# Tuning a minibinder against an AraC/XylS-type protein

The target is an HTH araC/xylS-type domain-containing protein from Alphaproteobacteria.

Target sequence: MNSPTSLLPDIEDLMPDVERAQQYIGAHLDDAMTVGDVAAAAGVAHRTLYKHFHDTRGTSPMRYARDCRFAEVREALLQACPQDTVTTIAVQWGFCHLGRFSVEYRRRYGERPSETLRRGCPA

Starting binder: MPSLSPEAAARVAEYIQRSHAARRPDASEERKREVLRLLLADVRRLFPDPDVDPDDPDIRDVRADLRRLHGEAEREAAQ

Predicted complex (target, then binder):
């Protein structure tokens, strides 16, 4: 830090690999993604990525990605068009194990994905 | 226990995969095949399989969804 205009370090300035990882994750939520893909985008080894991401965000990179995907699915369900289904929306956001998706969605949000869809596209 | 034939399960999985691939024109052919393989395995598991609990409401919702998508895939194929 060459300028003392901030008395506290900006965590983004200290962990640029985490910033690159988050940007990569956000741009690829709708596709298959591995920890190797995220680490390559961040420019670090897997172990470094896990450590820095955990230190900065309190979670793992792939758990963060999964949390983001669930949030995108829920938003899409709330904005659903008449032709949308839970399955097509879930697959759009990278969920290929539909049963596990459905169970985990209900655990996270207290309602089934179909119930969220009905609120977004009321009868 | 009416189940999808293997051919119908494949059509459902392919229909879903094509919708996904249309949103990802840059996906490699290998990645498209992997997504299809995972979807097909999941469709076979969930669309009345003796090993699946038919009373689990989370599974019933998925099955209902797959049945609707099967109907859409059949209508598309008839065009």
């Amino acid at each position: 830090m060459n300028s003392p205009t901030s008395l506290l370090p900006d965590i983004e300035d200290l962990m640029p690999d985490v910033e690159r990882a988050q940007q990569y994750i956000g741009a690829h939520l709708d596709d298959a993604m591995t920890v190797g893909d995220v680490a390559a985008a961040a420019g670090v080894a897997h172990r470094t990525l896990y450590k820095h991401f955990h230190d900065t965000r309190g979670t793992s990179p792939m758990r963060y990605a999964r949390d983001c995907r669930f949030a995108e699915v829920r938003e899409a369900l709330l904005q659903a068009c008449p032709q949308d289904t839970v399955t097509t929306i879930a697959v759009q956001w990278g969920f290929c194990h539909l049963g596990r998706f459905s169970v985990e969605y209900r655990r996270r949000y207290g309602e089934r994905p179909s119930e969220t869809l009905r609120r977004g596209c009321p009868a | 226990m009416p189940s999808l034939s293997p051919e119908a399960a494949a059509r459902v999985a392919e229909y879903i995969q094509r919708s996904h691939a249309a949103r990802r024109p840059d996906a490699s052919e290998e990645r498209k095949r992997e997504v299809l393989r995972l979807l097909l395995a999941d469709v076979r598991r969930l669309f009345p399989d003796p090993d699946v609990d038919p009373d689990d409401p989370d599974i019933r919702d998925v099955r209902a969804d797959l049945r609707r998508l099967h109907g859409e895939a059949e209508r598309e194929a008839a065009q």

The structures and effects described here come from computer prediction, not measurement, and real binding may differ.

## Around the target's His97, Gly99 and Arg112

What does R45F do to the starting binder? Arg45, in the binder's helix 2, has no lasting contact with the target. The edit is expected to hurt, and the starting sequence remains the working design. The variant cannot be placed reliably on the target, perhaps because this site suits a flexible, polar side chain better than an oily ring.

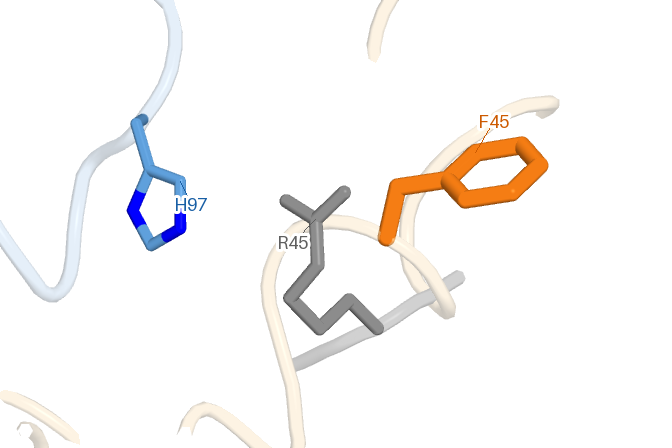
R45F near the target's His97, with the old side chain in gray, the new one in orange and target residues in blue. Throughout, dashed lines are the polar contacts of just the one model drawn; the text goes by what most predictions agree on, which may be fewer bonds.

Does a little extra length matter, as in D61E? Asp61, in binder helix 3, forms a salt bridge with the target's Arg112 and a hydrogen bond with Ser114. The result is a predicted loss, with an uncertain binding position. Glutamate keeps the charge, so the likely problem is that its longer reach fits these partners less well.

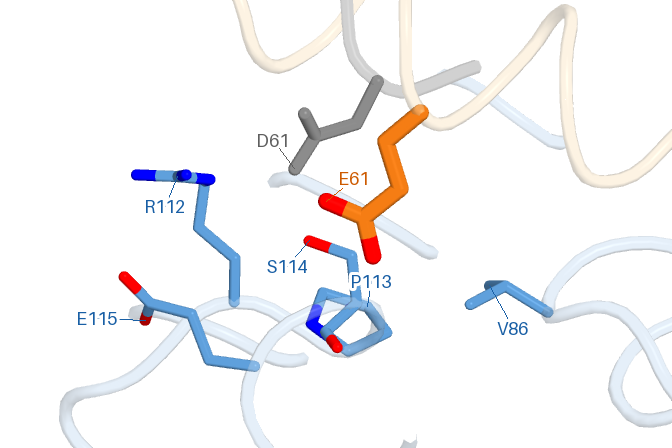
D61E laid onto the earlier design's pose, with the target's Val86, Arg112, Pro113, Ser114 and Glu115.

What about S19D together with L46F? Ser19, in binder helix 1, has no regular partner, while Leu46, in helix 2, only grazes the target's Leu98 and Gly99. The pair gives a large predicted gain and becomes the working design.

Asp19 brushes the target's Thr88 and Phe46 rests against Gly99, although the binder's His20 loses its hydrogen bond to the target's Val91 backbone. Glycine has no side chain, so it may leave room for a ring to settle in. This round cannot divide the credit between the edits.

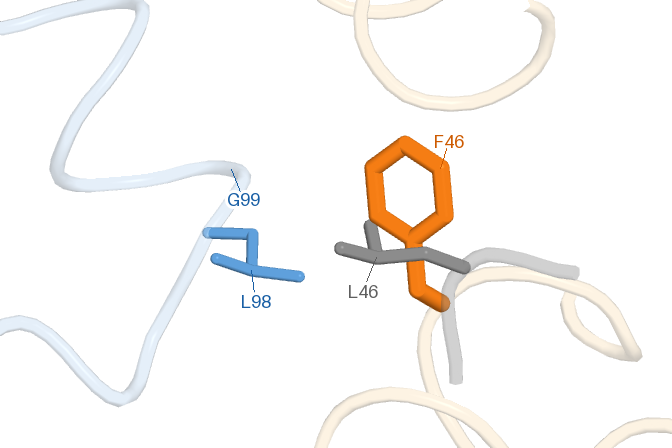
L46F beside the target's Leu98 and Gly99.

## The binder's arginines near Asp30 and Gln92

How does the binder take R24Q with R31H? Arg24, in the loop after helix 1, makes salt bridges with the target's Asp30 and Asp31 and a hydrogen bond to the Asp30 backbone. The binder's Arg31, in helix 2, leans on the target's Ala32. These edits are predicted to diminish binding sharply, leaving no dependable arrangement of the complex. Removing positive charge beside an acidic loop is a plausible cause, though either edit could contribute.

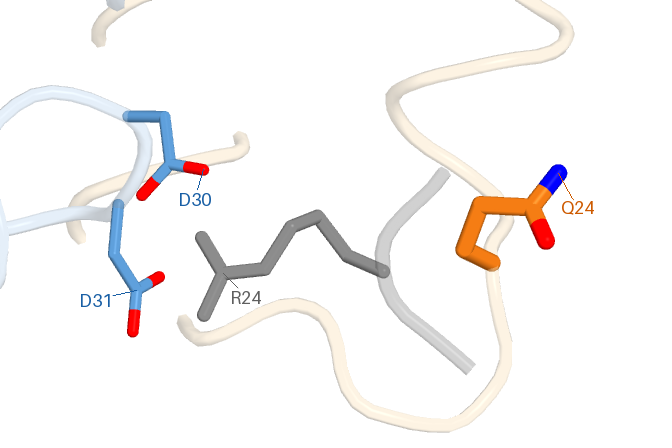
R24Q laid onto the earlier design's pose, with the target's Asp30 and Asp31.

And if the pair is R23E and R24H? Arg23, in binder helix 1, lies against the target's Gln92, while Arg24 holds the acidic loop. This is a large predicted loss, and the binder's placement is unclear. Histidine is mostly neutral and glutamate is negative, so together they probably make a poor match for the target's aspartates.

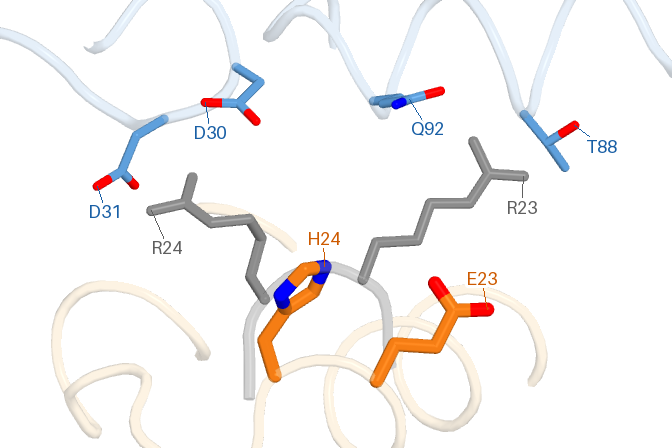
R23E and R24H laid onto the earlier design's pose, with the target's Asp30, Asp31, Thr88 and Gln92.

## The target's surface from Thr87 to Leu98

Can L66M stand in for the leucine? Leu66, in binder helix 3, makes only light contact with the target's Thr87 and Leu98. The edit is expected to hurt badly, and no trustworthy complex emerges. Such faint contacts hardly explain this, but leucine's branched shape may support the binder's own helix packing.

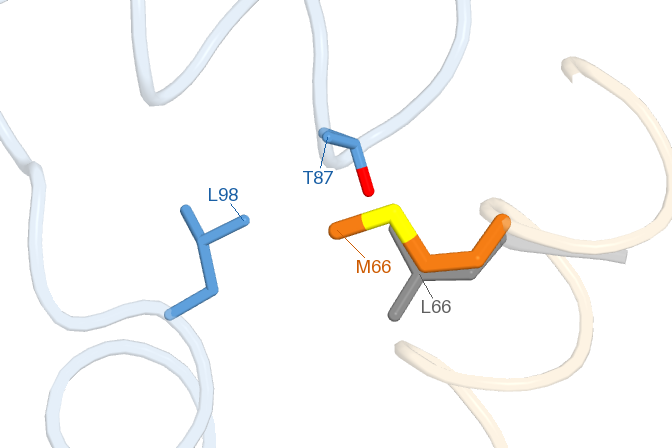
L66M near the target's Thr87 and Leu98.

What happens with the rings of L38F and L69F? Leu38, in binder helix 2, sits against the target's Cys96, and Leu69, in helix 3, against Thr87. Together the edits are predicted to diminish binding greatly, with no clear docking position. Both keep the hydrophobic character, which suggests that size or shape is at fault in at least one site.

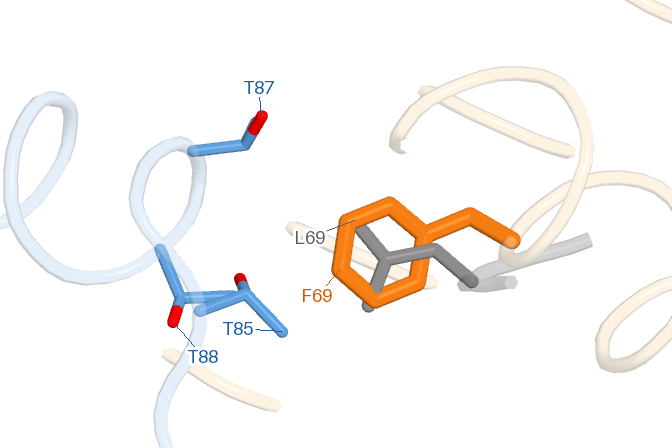
L69F with the target's Thr85, Thr87 and Thr88.

Where does D19T lead? The binder's Asp19 just reaches the target's Thr88. A large predicted loss follows, and the complex becomes uncertain. That slight contact is not much of an explanation. The negative charge may matter, or threonine, which branches close to the backbone, may sit poorly in helix 1.

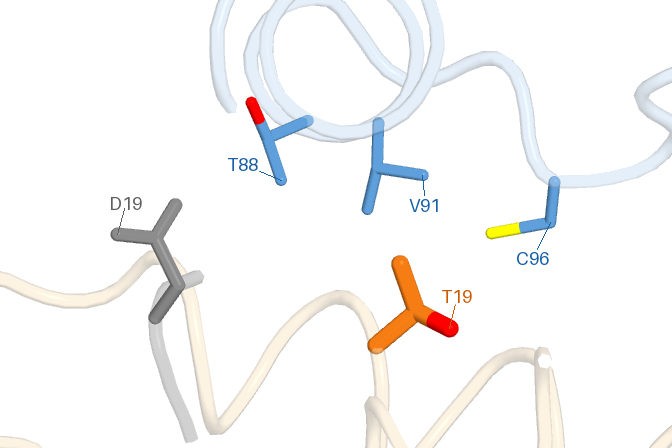
D19T laid onto the earlier design's pose, with the target's Thr88, Val91 and Cys96.

Is one positive residue like another in R23K? The binder's Arg23 rests on the target's Gln92. Lysine is expected to hurt a great deal, and the variant has no well-defined position. Since the charge is unchanged, the site probably depends on arginine's longer reach or its flat tip, which can donate hydrogen bonds in several directions.

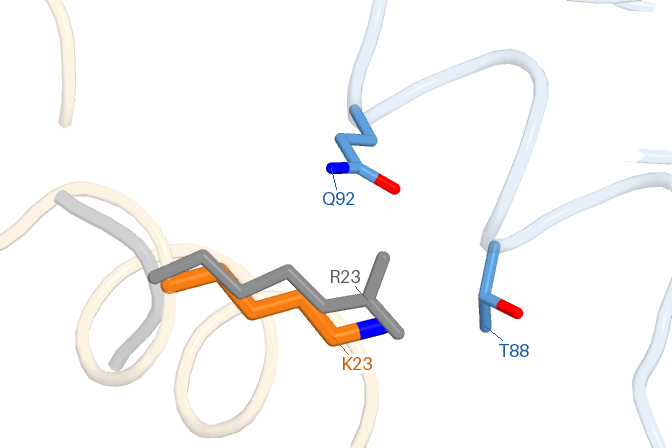
R23K laid onto the earlier design's pose, with the target's Thr88 and Gln92.

How do R31V and L66Y fare together? The binder's Arg31 meets the target's Ala32, and Leu66 skims Thr87 and Leu98. The combination is a large predicted loss, without a reliable binding arrangement. Tyrosine may disturb the same packing that methionine seemed to, so little can be concluded about the valine.

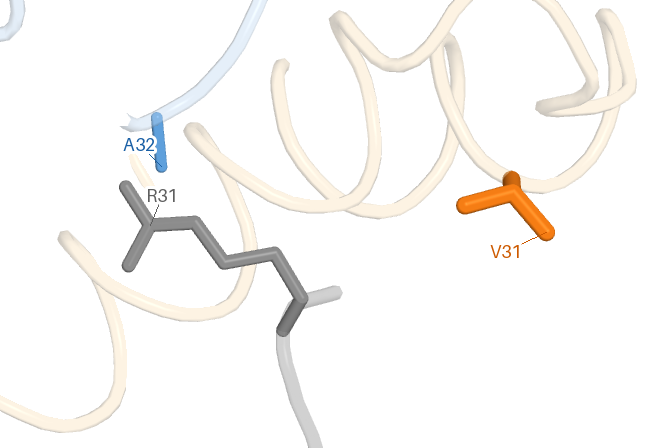
R31V laid onto the earlier design's pose, with the target's Ala32.

What does L69F do alone? The binder's Leu69 is nestled against the target's Thr87. The edit is predicted to diminish binding strongly, and the binder's position is again in doubt. A rigid ring is probably too bulky for this stretch of threonines. This edit could account for the earlier loss with L38F, leaving the effect of that partner unknown.

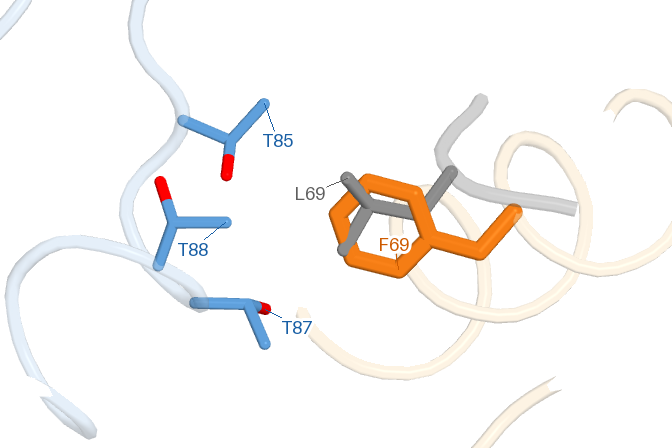
L69F beside the target's Thr85, Thr87 and Thr88.

What comes of D19N with L38R? The binder's Asp19 lightly meets the target's Thr88, and Leu38 covers Cys96. The pair is expected to hurt severely, and the prediction settles on no convincing complex. Asparagine removes a charge, while arginine brings one to a nonpolar contact. Either could be responsible.

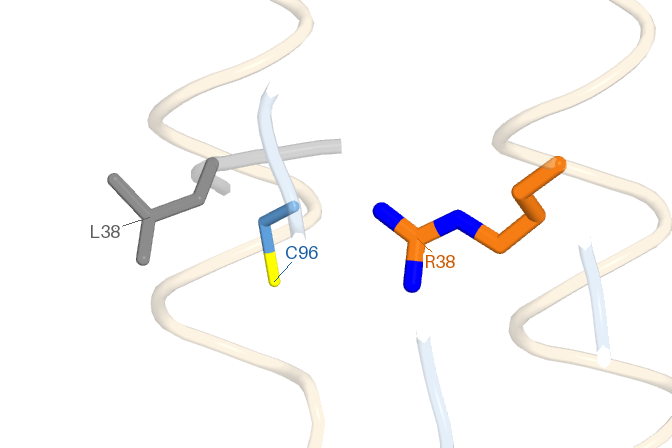
L38R laid onto the earlier design's pose, with the target's Cys96.

How about L38N, a polar residue of similar size? The binder's Leu38 provides a hydrophobic contact with the target's Cys96. The outcome is a large predicted loss. Asn38 still lies against Cys96, so contact alone is evidently not enough. An amide is costly to pull out of water, and this site probably prefers a nonpolar side chain.

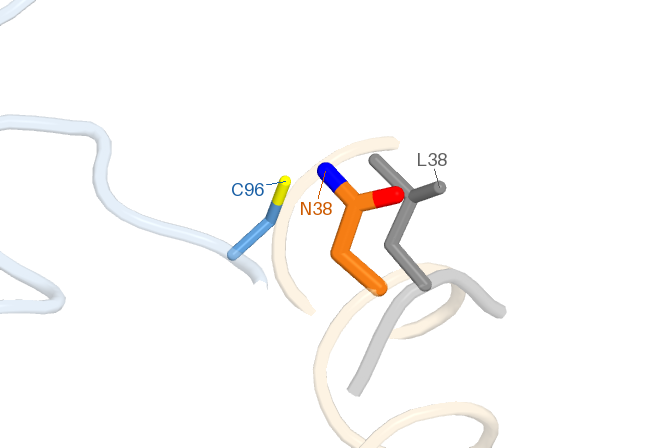
L38N against the target's Cys96.

## The binder's helices 1 and 2

What is the effect of P6A? Pro6, near the start of binder helix 1, makes no consistent contact with the target. The edit is predicted to boost binding and joins the working design.

Ala6 makes no lasting contact either. Elsewhere, the binder's Phe46 eases away from the target's Gly99, and Asp61 lies less closely against Arg112 while keeping its salt bridge. These changes don't explain the gain, which may come indirectly from a shift in the binder's helix.

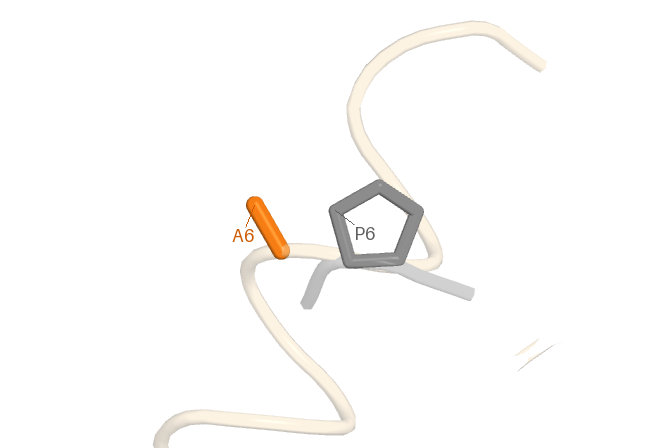
P6A, with no target residue close enough to be drawn.

What follows from R31Y with D61L? The binder's Arg31 now touches the target's Asp31 and Ala32, while Asp61 bonds with Arg112 and Ser114. A large predicted loss results, and the docking is unreliable. Leucine can form neither the salt bridge nor the hydrogen bond, making it the likelier culprit, though this round does not separate the edits.

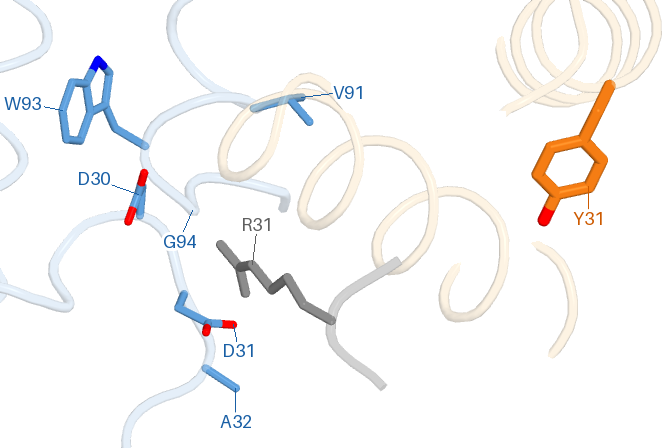
R31Y laid onto the earlier design's pose, with the target's Asp30, Asp31, Ala32, Val91, Trp93 and Gly94.

How does H20F change things? His20, in binder helix 1, presses on the target's Val91, having lost its backbone hydrogen bond earlier. The edit brings a predicted gain and is carried forward.

Phe20 keeps the Val91 contact, and a nonpolar ring is probably a better partner for valine than a polar one. Farther away, the binder's Pro57 now rests against the target's Arg112, and its Arg68 forms a hydrogen bond with the backbone of the target's Pro82.

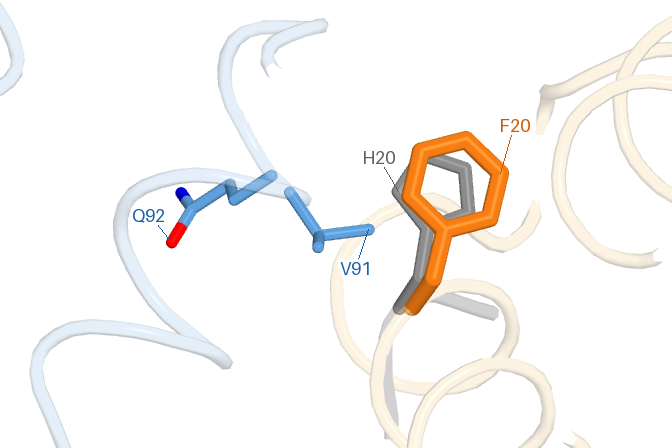
H20F with the target's Val91 and Gln92.

What does R31Y do by itself? In the current working design, the binder's Arg31 only brushes the target's Asp31, Ala32 and Gly94. Predicted binding is essentially unchanged, so arginine stays. Tyr31 lies more fully against the target's Asp31 and Ala32, with no evident benefit. That tolerance points further toward D61L as the cause of the paired loss, although the working design has changed since.

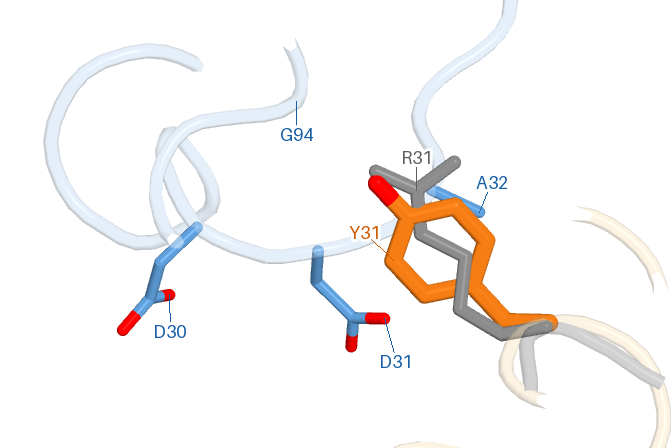
R31Y with the target's Asp30, Asp31, Ala32 and Gly94.

Does the added hydroxyl of F46Y make a difference? The binder's Phe46 has only a glancing contact with the target's Gly99. The edit is expected neither to help nor to hurt, and phenylalanine is retained. Tyr46 forms a hydrogen bond with the Gly99 backbone, but this may merely replace bonds that both groups would otherwise make with water.

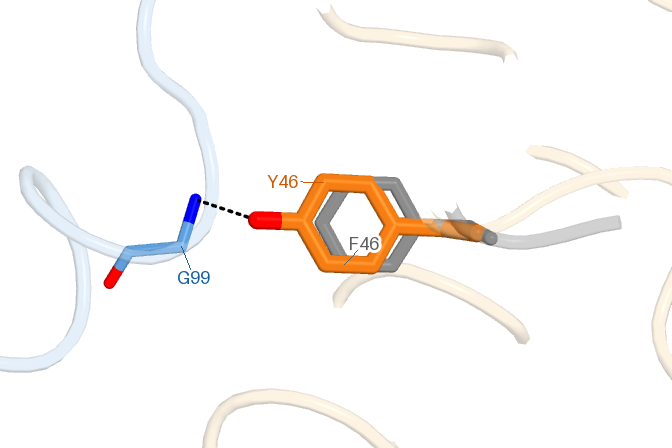
F46Y beside the target's Gly99.

## The whole interface

The best design overall carries P6A, S19D, H20F and L46F. It shows a large predicted gain over the starting binder, and its interface is modelled with confidence.

Final binder: MPSLSAEAAARVAEYIQRDFAARRPDASEERKREVLRLLLADVRRFFPDPDVDPDDPDIRDVRADLRRLHGEAEREAAQ

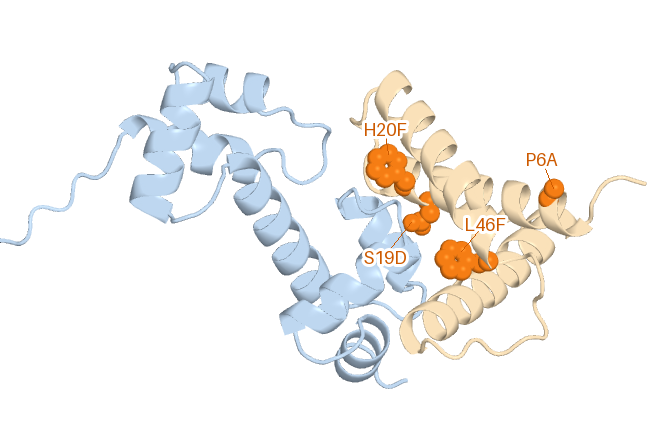
The final complex, with the target in pale blue, the binder in pale orange and the side chains that differ from the start as orange spheres.

The predictions favor a nonpolar center with well-fitted side chains. The binder's Ile16, Phe20 and Leu39 gather on the target's Val91, while Leu38 covers Cys96, Val62 meets Leu98, and Leu69 lies along Thr85, Thr87 and Thr88. Phenylalanine is preferred to histidine at binder position 20, and leucine is the best residue tried at 38, 66 and 69.

Around that center, they favor specific polar partners. The binder's Arg23 pairs with the target's Asp84 and Gln92, and Arg24 with Asp30, although Arg24 was only edited in combination. Arg45 now forms a hydrogen bond with the target's His97, Asp61 holds Arg112 and Ser114, and Asp19 sits against Thr88. The binder's Asp42, Asp58 and Asp65, never edited, bond with the target's Leu98 backbone, Ser102 and Arg106, and Thr87, respectively.

There appears to be more freedom at binder position 31, which accepts arginine or tyrosine, and at 46, which accepts phenylalanine or tyrosine. Away from the interface, alanine is favored over proline at 6. The predictions argue against phenylalanine at 45 or 69, a polar residue at 38 and threonine at 19. They also discourage seemingly mild swaps such as R23K, D61E and L66M, where keeping the charge or hydrophobic character does not preserve predicted binding.